Interviewer: The target is the S1 motif domain of Escherichia coli ribonuclease R: GNVFKGVISSVTGFGFFVRLDDLFIDGLVHVSSLDNDYYRFDQVGQRLMGESSGQTYRLGDRVEVRVEAVNMDERKIDFSLI

The starting nanobody, numbered sequentially, is: DVQLVESGGGLVQAGGSLRLSCAASGFTFSSYIMYWGRQAPGKGREWVSFINSSGSSMAYASSVKGRFTISRDNAKNTLYLQMNNLKPEDTALYYCAKLDGKGYELDVSWGQGTQVTVSS

A model of the two together, with the target as the first chain:
Amino acid sequence: GNVFKGVISSVTGFGFFVRLDDLFIDGLVHVSSLDNDYYRFDQVGQRLMGESSGQTYRLGDRVEVRVEAVNMDERKIDFSLI
Amino acid sequence: DVQLVESGGGLVQAGGSLRLSCAASGFTFSSYIMYWGRQAPGKGREWVSFINSSGSSMAYASSVKGRFTISRDNAKNTLYLQMNNLKPEDTALYYCAKLDGKGYELDVSWGQGTQVTVSS
């Protein structure tokens, strides 16, 4: 699979959305796919914070993703982080 | 008006190859993600592949990875699907689509499709 570049466009308690470069298309990286830590949502900071690692994912971060699934009946794209 | 016209389908023996084309008009083709999907009789729609606007990044469903190749020619406003090592389970109506979304929800414009039938 190929890698897509994008930016974190919104952050929620269940994960974060990534807007792909050159496109108006967002997909979801669900928090369950971030299995290296327990992530807590900081609404004020607009970020997910790993409790053990200190890793953060916040609005505006540049990321690279792989496409995991496309469901056109539900009009949704699921990503995983590279 | 967005128009997407698929062609290149037909009857082919298992192990064979076909190349599908999708001619696009009515929008700035080079600005959009393009997509191939398929629908077998009596089944729901299944994603096959999509490609970013420049053609530099591509994704494939696991059932076709390694056998199918998506490509685009932005100068000709045409999307392609090269299908190799075809199997009877690839039999379906194949259609292209223009993807346009806001936030999480996609907005999709579809072609009418071209039939691919793979005999054993």

Designer: All structures and outcomes here are computed predictions, untested by experiment.

Interviewer: Binder Y35 touches target M72, while binder L106 touches target I25, M72, R75 and I77 and pairs backbones with R75. How should Y35T+L106D rank against the start?

Designer: Far below it in predicted binding, with no reliable pose. A charge among hydrophobic groups is probably costly, though either edit could be responsible.

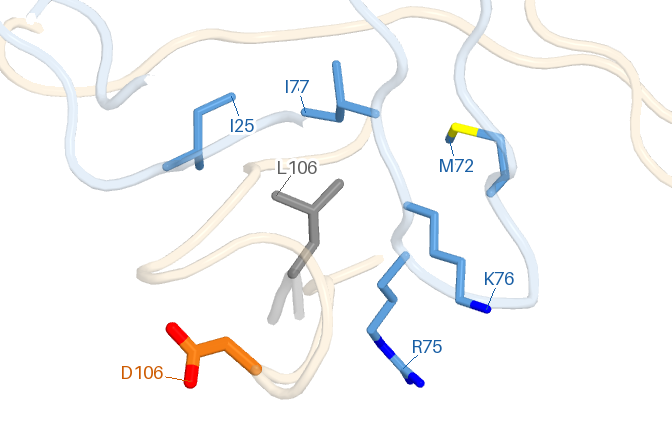
L106D, with the old side chain gray, the new one orange, and target I25, M72, R75 and I77 blue. Throughout, dashed lines are the polar contacts of just the one model drawn; the discussion ignores those that don't recur across predictions.

Interviewer: Binder M58 hydrogen-bonds backbone to backbone with target N2. What is the predicted effect of M58I?

Designer: Neutral. The bond shifts to target G1. A backbone contact probably depends little on the side chain.

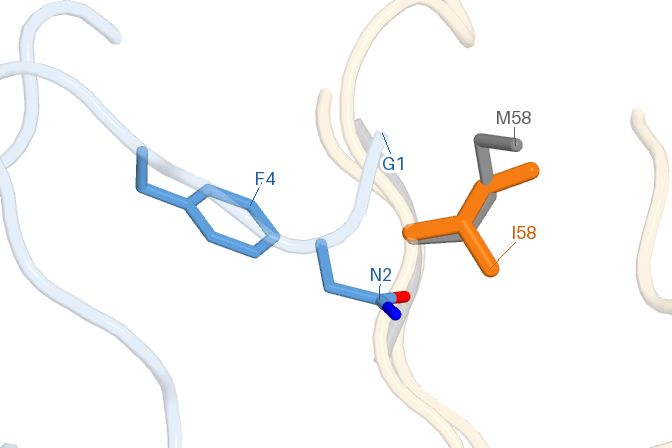
M58I beside target G1, N2 and F4.

Interviewer: Binder F50 rests against target F4, V67 and V70, and binder Y104 against target F17. Does F50W+Y104D leave affinity intact?

Designer: No, predicted affinity drops, and the pose is uncertain. Tryptophan may be too bulky, or aspartate may suit its aromatic neighbor poorly.

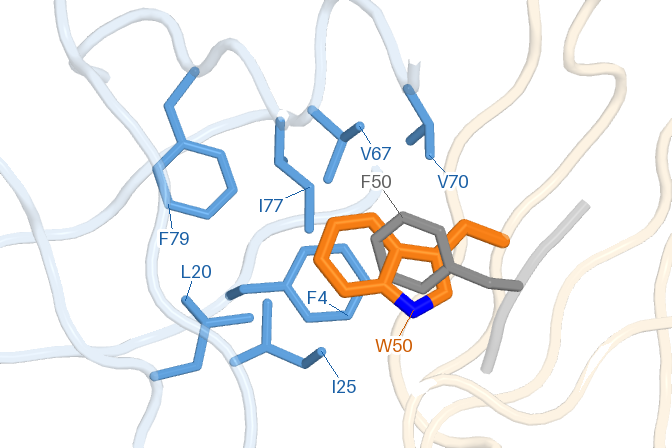
F50W among target F4, V67 and V70.

Interviewer: Binder A59, like F50, touches target F4 and V67. True or false: F50W+A59M would cost some binding.

Designer: True, the predicted loss is large, and no dependable pose emerges. Enlarging both side chains may overcrowd their shared patch.

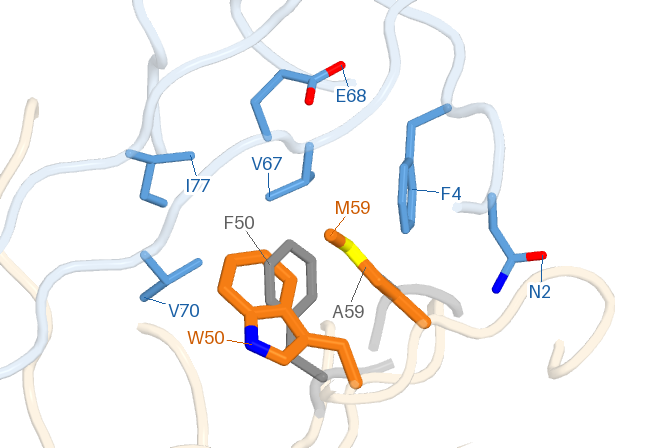
F50W+A59M near target F4, V67 and V70.

Interviewer: Binder G103 grazes target D26, and binder L106 lies against target I25, M72, R75 and I77. Does G103H+L106D strengthen or weaken the complex?

Designer: It weakens the modelled complex, leaving the contacts uncertain. Burying aspartate is again a suspect, but histidine may contribute.

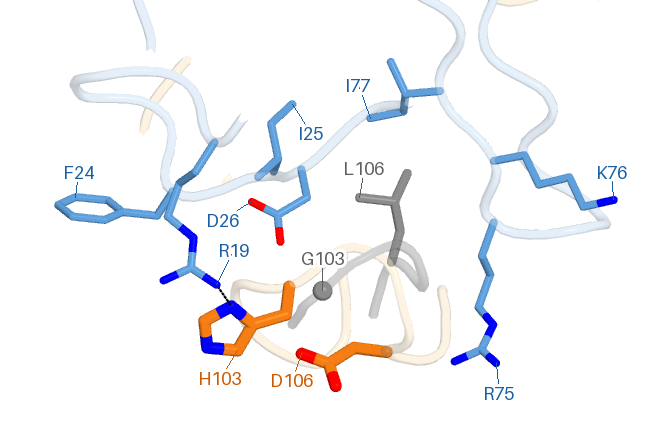
G103H+L106D near target I25, D26, R75 and I77.

Interviewer: Binder S53 hardly reaches target D22. Were the binder to carry S53Y, how would it fare?

Designer: Likely on par with the start. Tyrosine leans on target D22, and binder A59 meets target N2, but these contacts apparently add little.

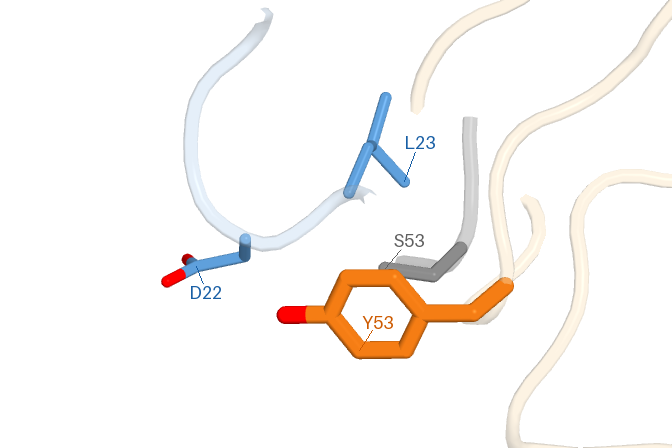
S53Y beside target D22 and L23.

Interviewer: How should S53T, at that same lightly engaged serine, rank?

Designer: Level with the start, as predicted. Threonine hydrogen-bonds to target D22, perhaps merely replacing a bond to water.

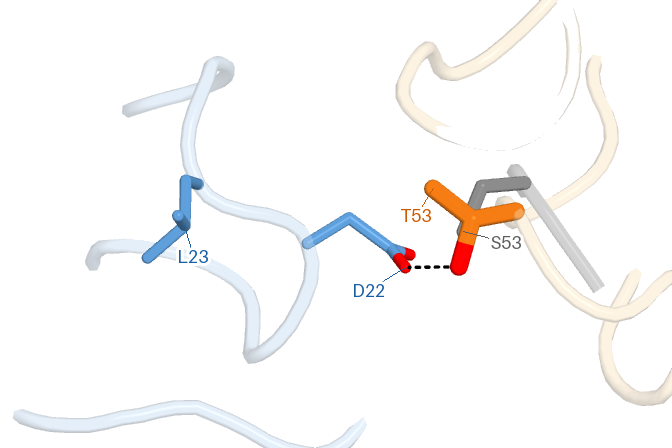
S53T beside target D22 and L23.

Interviewer: G103K replaces the binder glycine that skims target D26. Its predicted effect on binding?

Designer: Negative. Lysine also scarcely reaches D26, forming no salt bridge. The contacts don't explain the loss, though the loop may need glycine's flexibility.

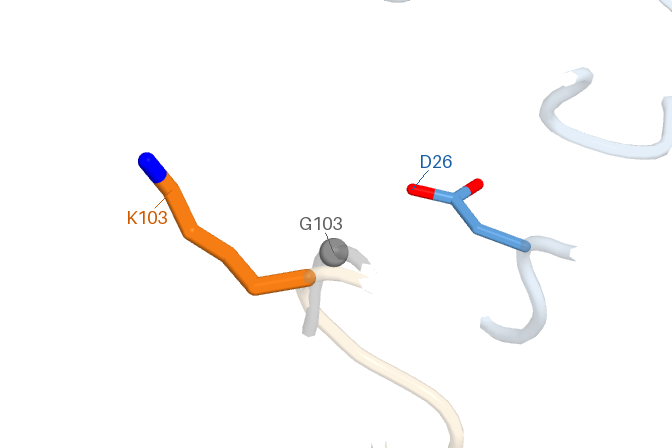
G103K near target D26.

Interviewer: Y104G removes the binder ring lying against target F17. Does it leave affinity intact?

Designer: Yes, predicted affinity holds, although glycine makes no lasting target contact. The ring seems dispensable in this setting. The start remains the best design so far.

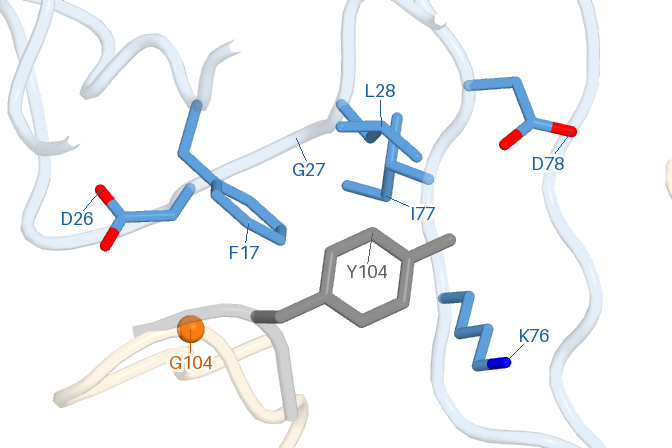
Y104G near target F17, D26 and I77.

Interviewer: Binder S57 touches target F4 and hydrogen-bonds to the backbone of target V3. True or false: S57R would cost some binding.

Designer: False; it gains predicted binding and becomes the best design so far. Arginine keeps both contacts and adds a salt bridge to target D22, the likely benefit. Binder N52 also meets target L23, while binder L106 leaves target M72.

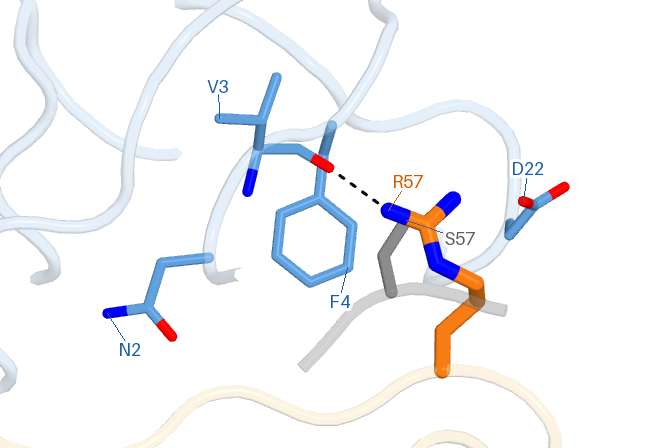
S57R with target V3, F4 and D22.

Interviewer: Binder F50 now touches target L23, V67 and V70. Binder Y104 touches target S10, F17 and D26 and bonds to the target's S9 backbone. Does adding F50A+Y104L strengthen or weaken the complex?

Designer: It greatly weakens the predicted complex, with no trustworthy pose. Alanine probably leaves a hydrophobic gap, though Y104L may share the blame.

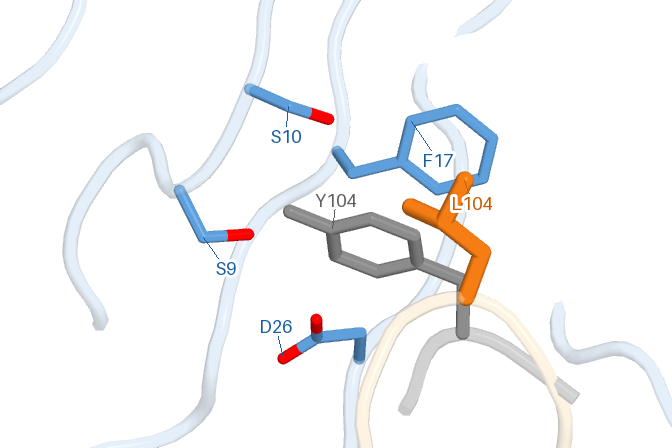
Y104L near target S9, S10, F17 and D26.

Interviewer: Binder Y35 sits against target V70 and M72. Were the binder to carry Y35L, how would it fare?

Designer: Likely on par with the best design so far, so it is not kept. Leucine covers the same residues, suggesting the ring is unnecessary, while binder L99 loses target M72.

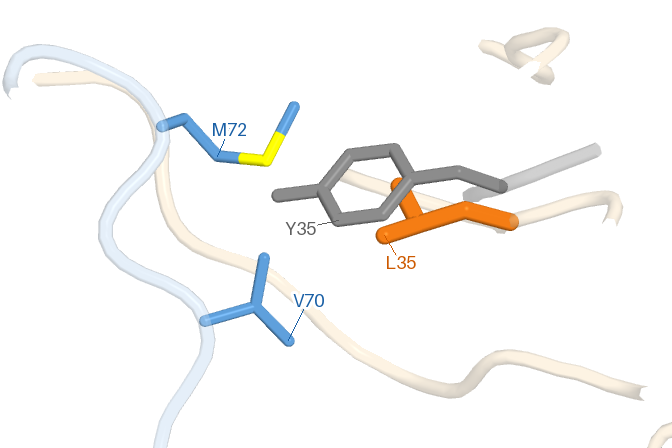
Y35L against target V70 and M72.

Interviewer: Y35L+G101P changes that tyrosine along with binder G101, which only brushes target R19, F24 and I25. How should it rank?

Designer: Above the best design so far in predicted binding, so both edits carry forward. Binder L35 keeps target V70 and M72, and binder L99 again loses M72. Proline rests on target I25, and binder L106 gains a backbone hydrogen bond to target R75. Since Y35L alone is neutral, proline probably helps, alone or with leucine, perhaps through the added packing.

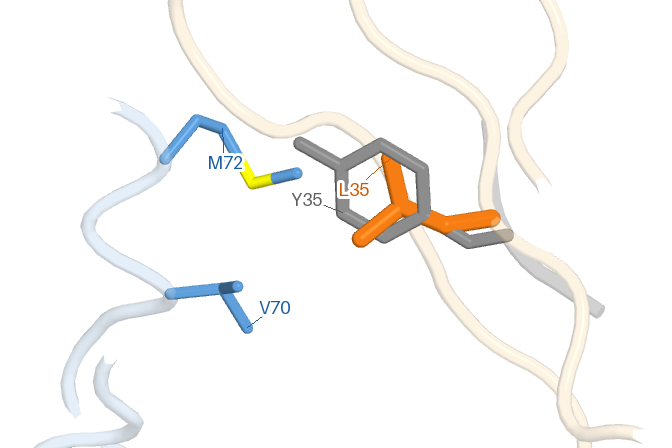
Y35L beside target V70 and M72.

Interviewer: Binder L35 touches target V70 and M72, and binder R57 engages target V3, F4 and D22. What is the predicted effect of L35Y+R57S?

Designer: Negative, strongly. Tyrosine keeps leucine's contacts, but serine only grazes target F4. Binder Y104 and L106 lose hydrogen bonds to target S9 and R75, although binder W47 bonds to the target's E68 backbone and binder L99 regains target M72. Losing arginine is the likelier cause, but it is not isolated here.

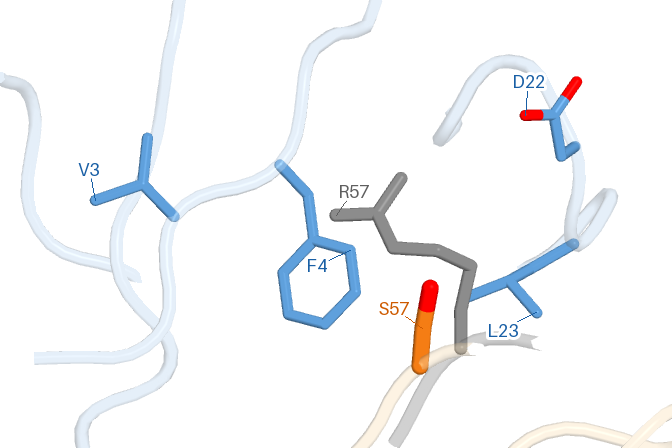
R57S near target V3, F4 and D22.

Interviewer: R57N+Y104F changes that arginine and the binder tyrosine bonded to the target's S9 backbone. Does it leave affinity intact?

Designer: No, predicted affinity drops. Asparagine keeps target V3 and F4 but loses D22, while phenylalanine keeps the ring packing but loses the S9 bond. Binder F50 gains target F4, and binder E105 loses its salt bridge to target R75. The missing polar contacts probably matter, through either edit.

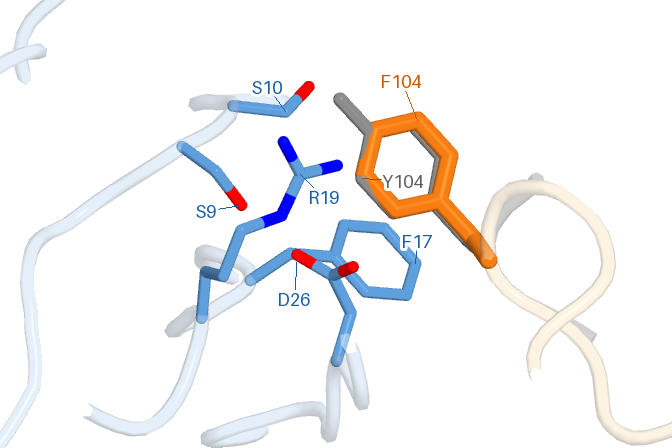
Y104F near target S9, S10, F17 and D26.

Interviewer: Binder P101 rests on target I25. Does P101E strengthen or weaken the complex?

Designer: It strengthens the modelled complex and is kept. Glutamate lies against target I25 and D26 and hydrogen-bonds to the D26 backbone, apparently outweighing the repulsion between the two acids. Binder L99 gains target I25, and binder L106 gains target K76 while losing a backbone hydrogen bond to target R75.

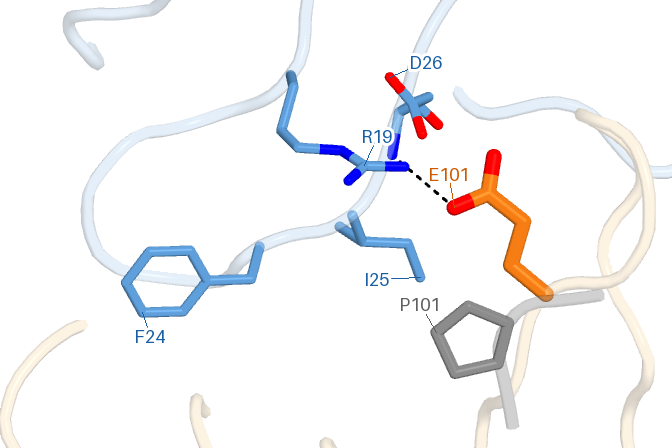
P101E with target R19, F24, I25 and D26.

Interviewer: Binder E101 holds target I25 and D26, and binder L106 touches target I25, R75, K76 and I77. Were the binder to carry E101R+L106S, how would it fare?

Designer: Likely far worse than the best design so far. Arginine touches target F24 and I25 and bonds to the F24 backbone, but sits near positively charged target R19. Serine retains only the backbone pairing with target R75, whose salt bridge passes from binder E105 to binder D107. Binder N52 loses its bond to target D22, and binder L99 leaves target I25. Repulsion and lost hydrophobic packing may both contribute.

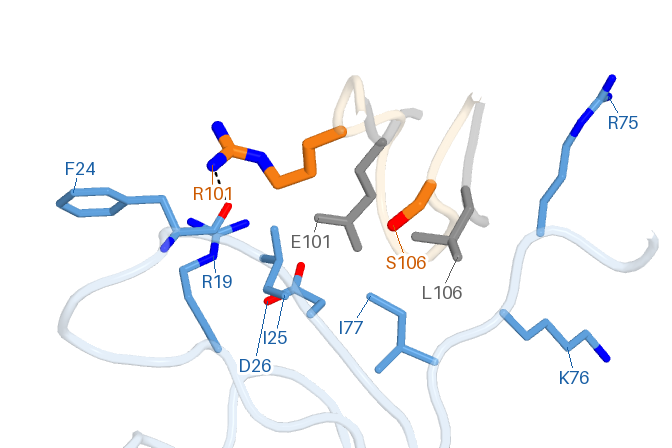
E101R+L106S near target R19, F24, I25, R75 and I77.

Interviewer: Which design is best overall?

Designer: The one carrying Y35L+S57R+G101E, predicted to bind far better than the start, with a confidently modelled interface: DVQLVESGGGLVQAGGSLRLSCAASGFTFSSYIMLWGRQAPGKGREWVSFINSSGSRMAYASSVKGRFTISRDNAKNTLYLQMNNLKPEDTALYYCAKLDEKGYELDVSWGQGTQVTVSS

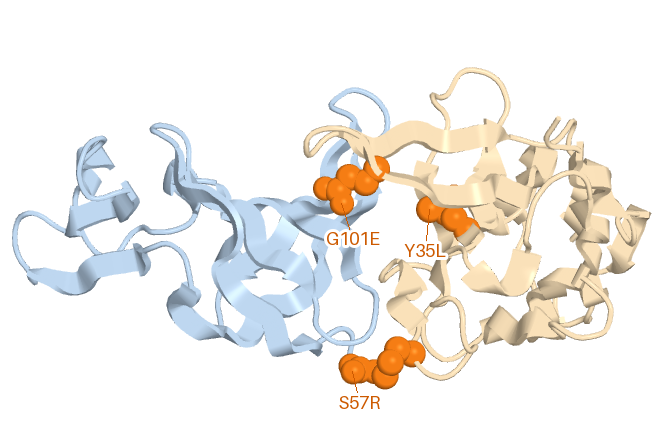
The final complex, with the target pale blue, the binder pale orange, and side chains that differ from the start as orange spheres.

Interviewer: What does this target want from a binder?

Designer: The predictions favor a hydrophobic center with polar contacts around it. Binder I33, L35, W47, F50, A59, L99, L106 and W110 cover target F4, L23, I25, V67, V70, M72 and I77. The clearest gains come from arginine at binder position 57, bridging to target D22, and glutamate at 101, reaching the target's D26 backbone. Binder E105 pairs with target R75, and binder Y104 bonds to target S9, though that tyrosine is dispensable in the starting design.

They also favor keeping binder F50, a small residue at 59, glycine at 103 and leucine at 106, while 35, 53 and 58 tolerate some change. They disfavor lysine at 103 and, on the evidence of paired edits only, resizing F50, enlarging A59, or making L106 polar or charged.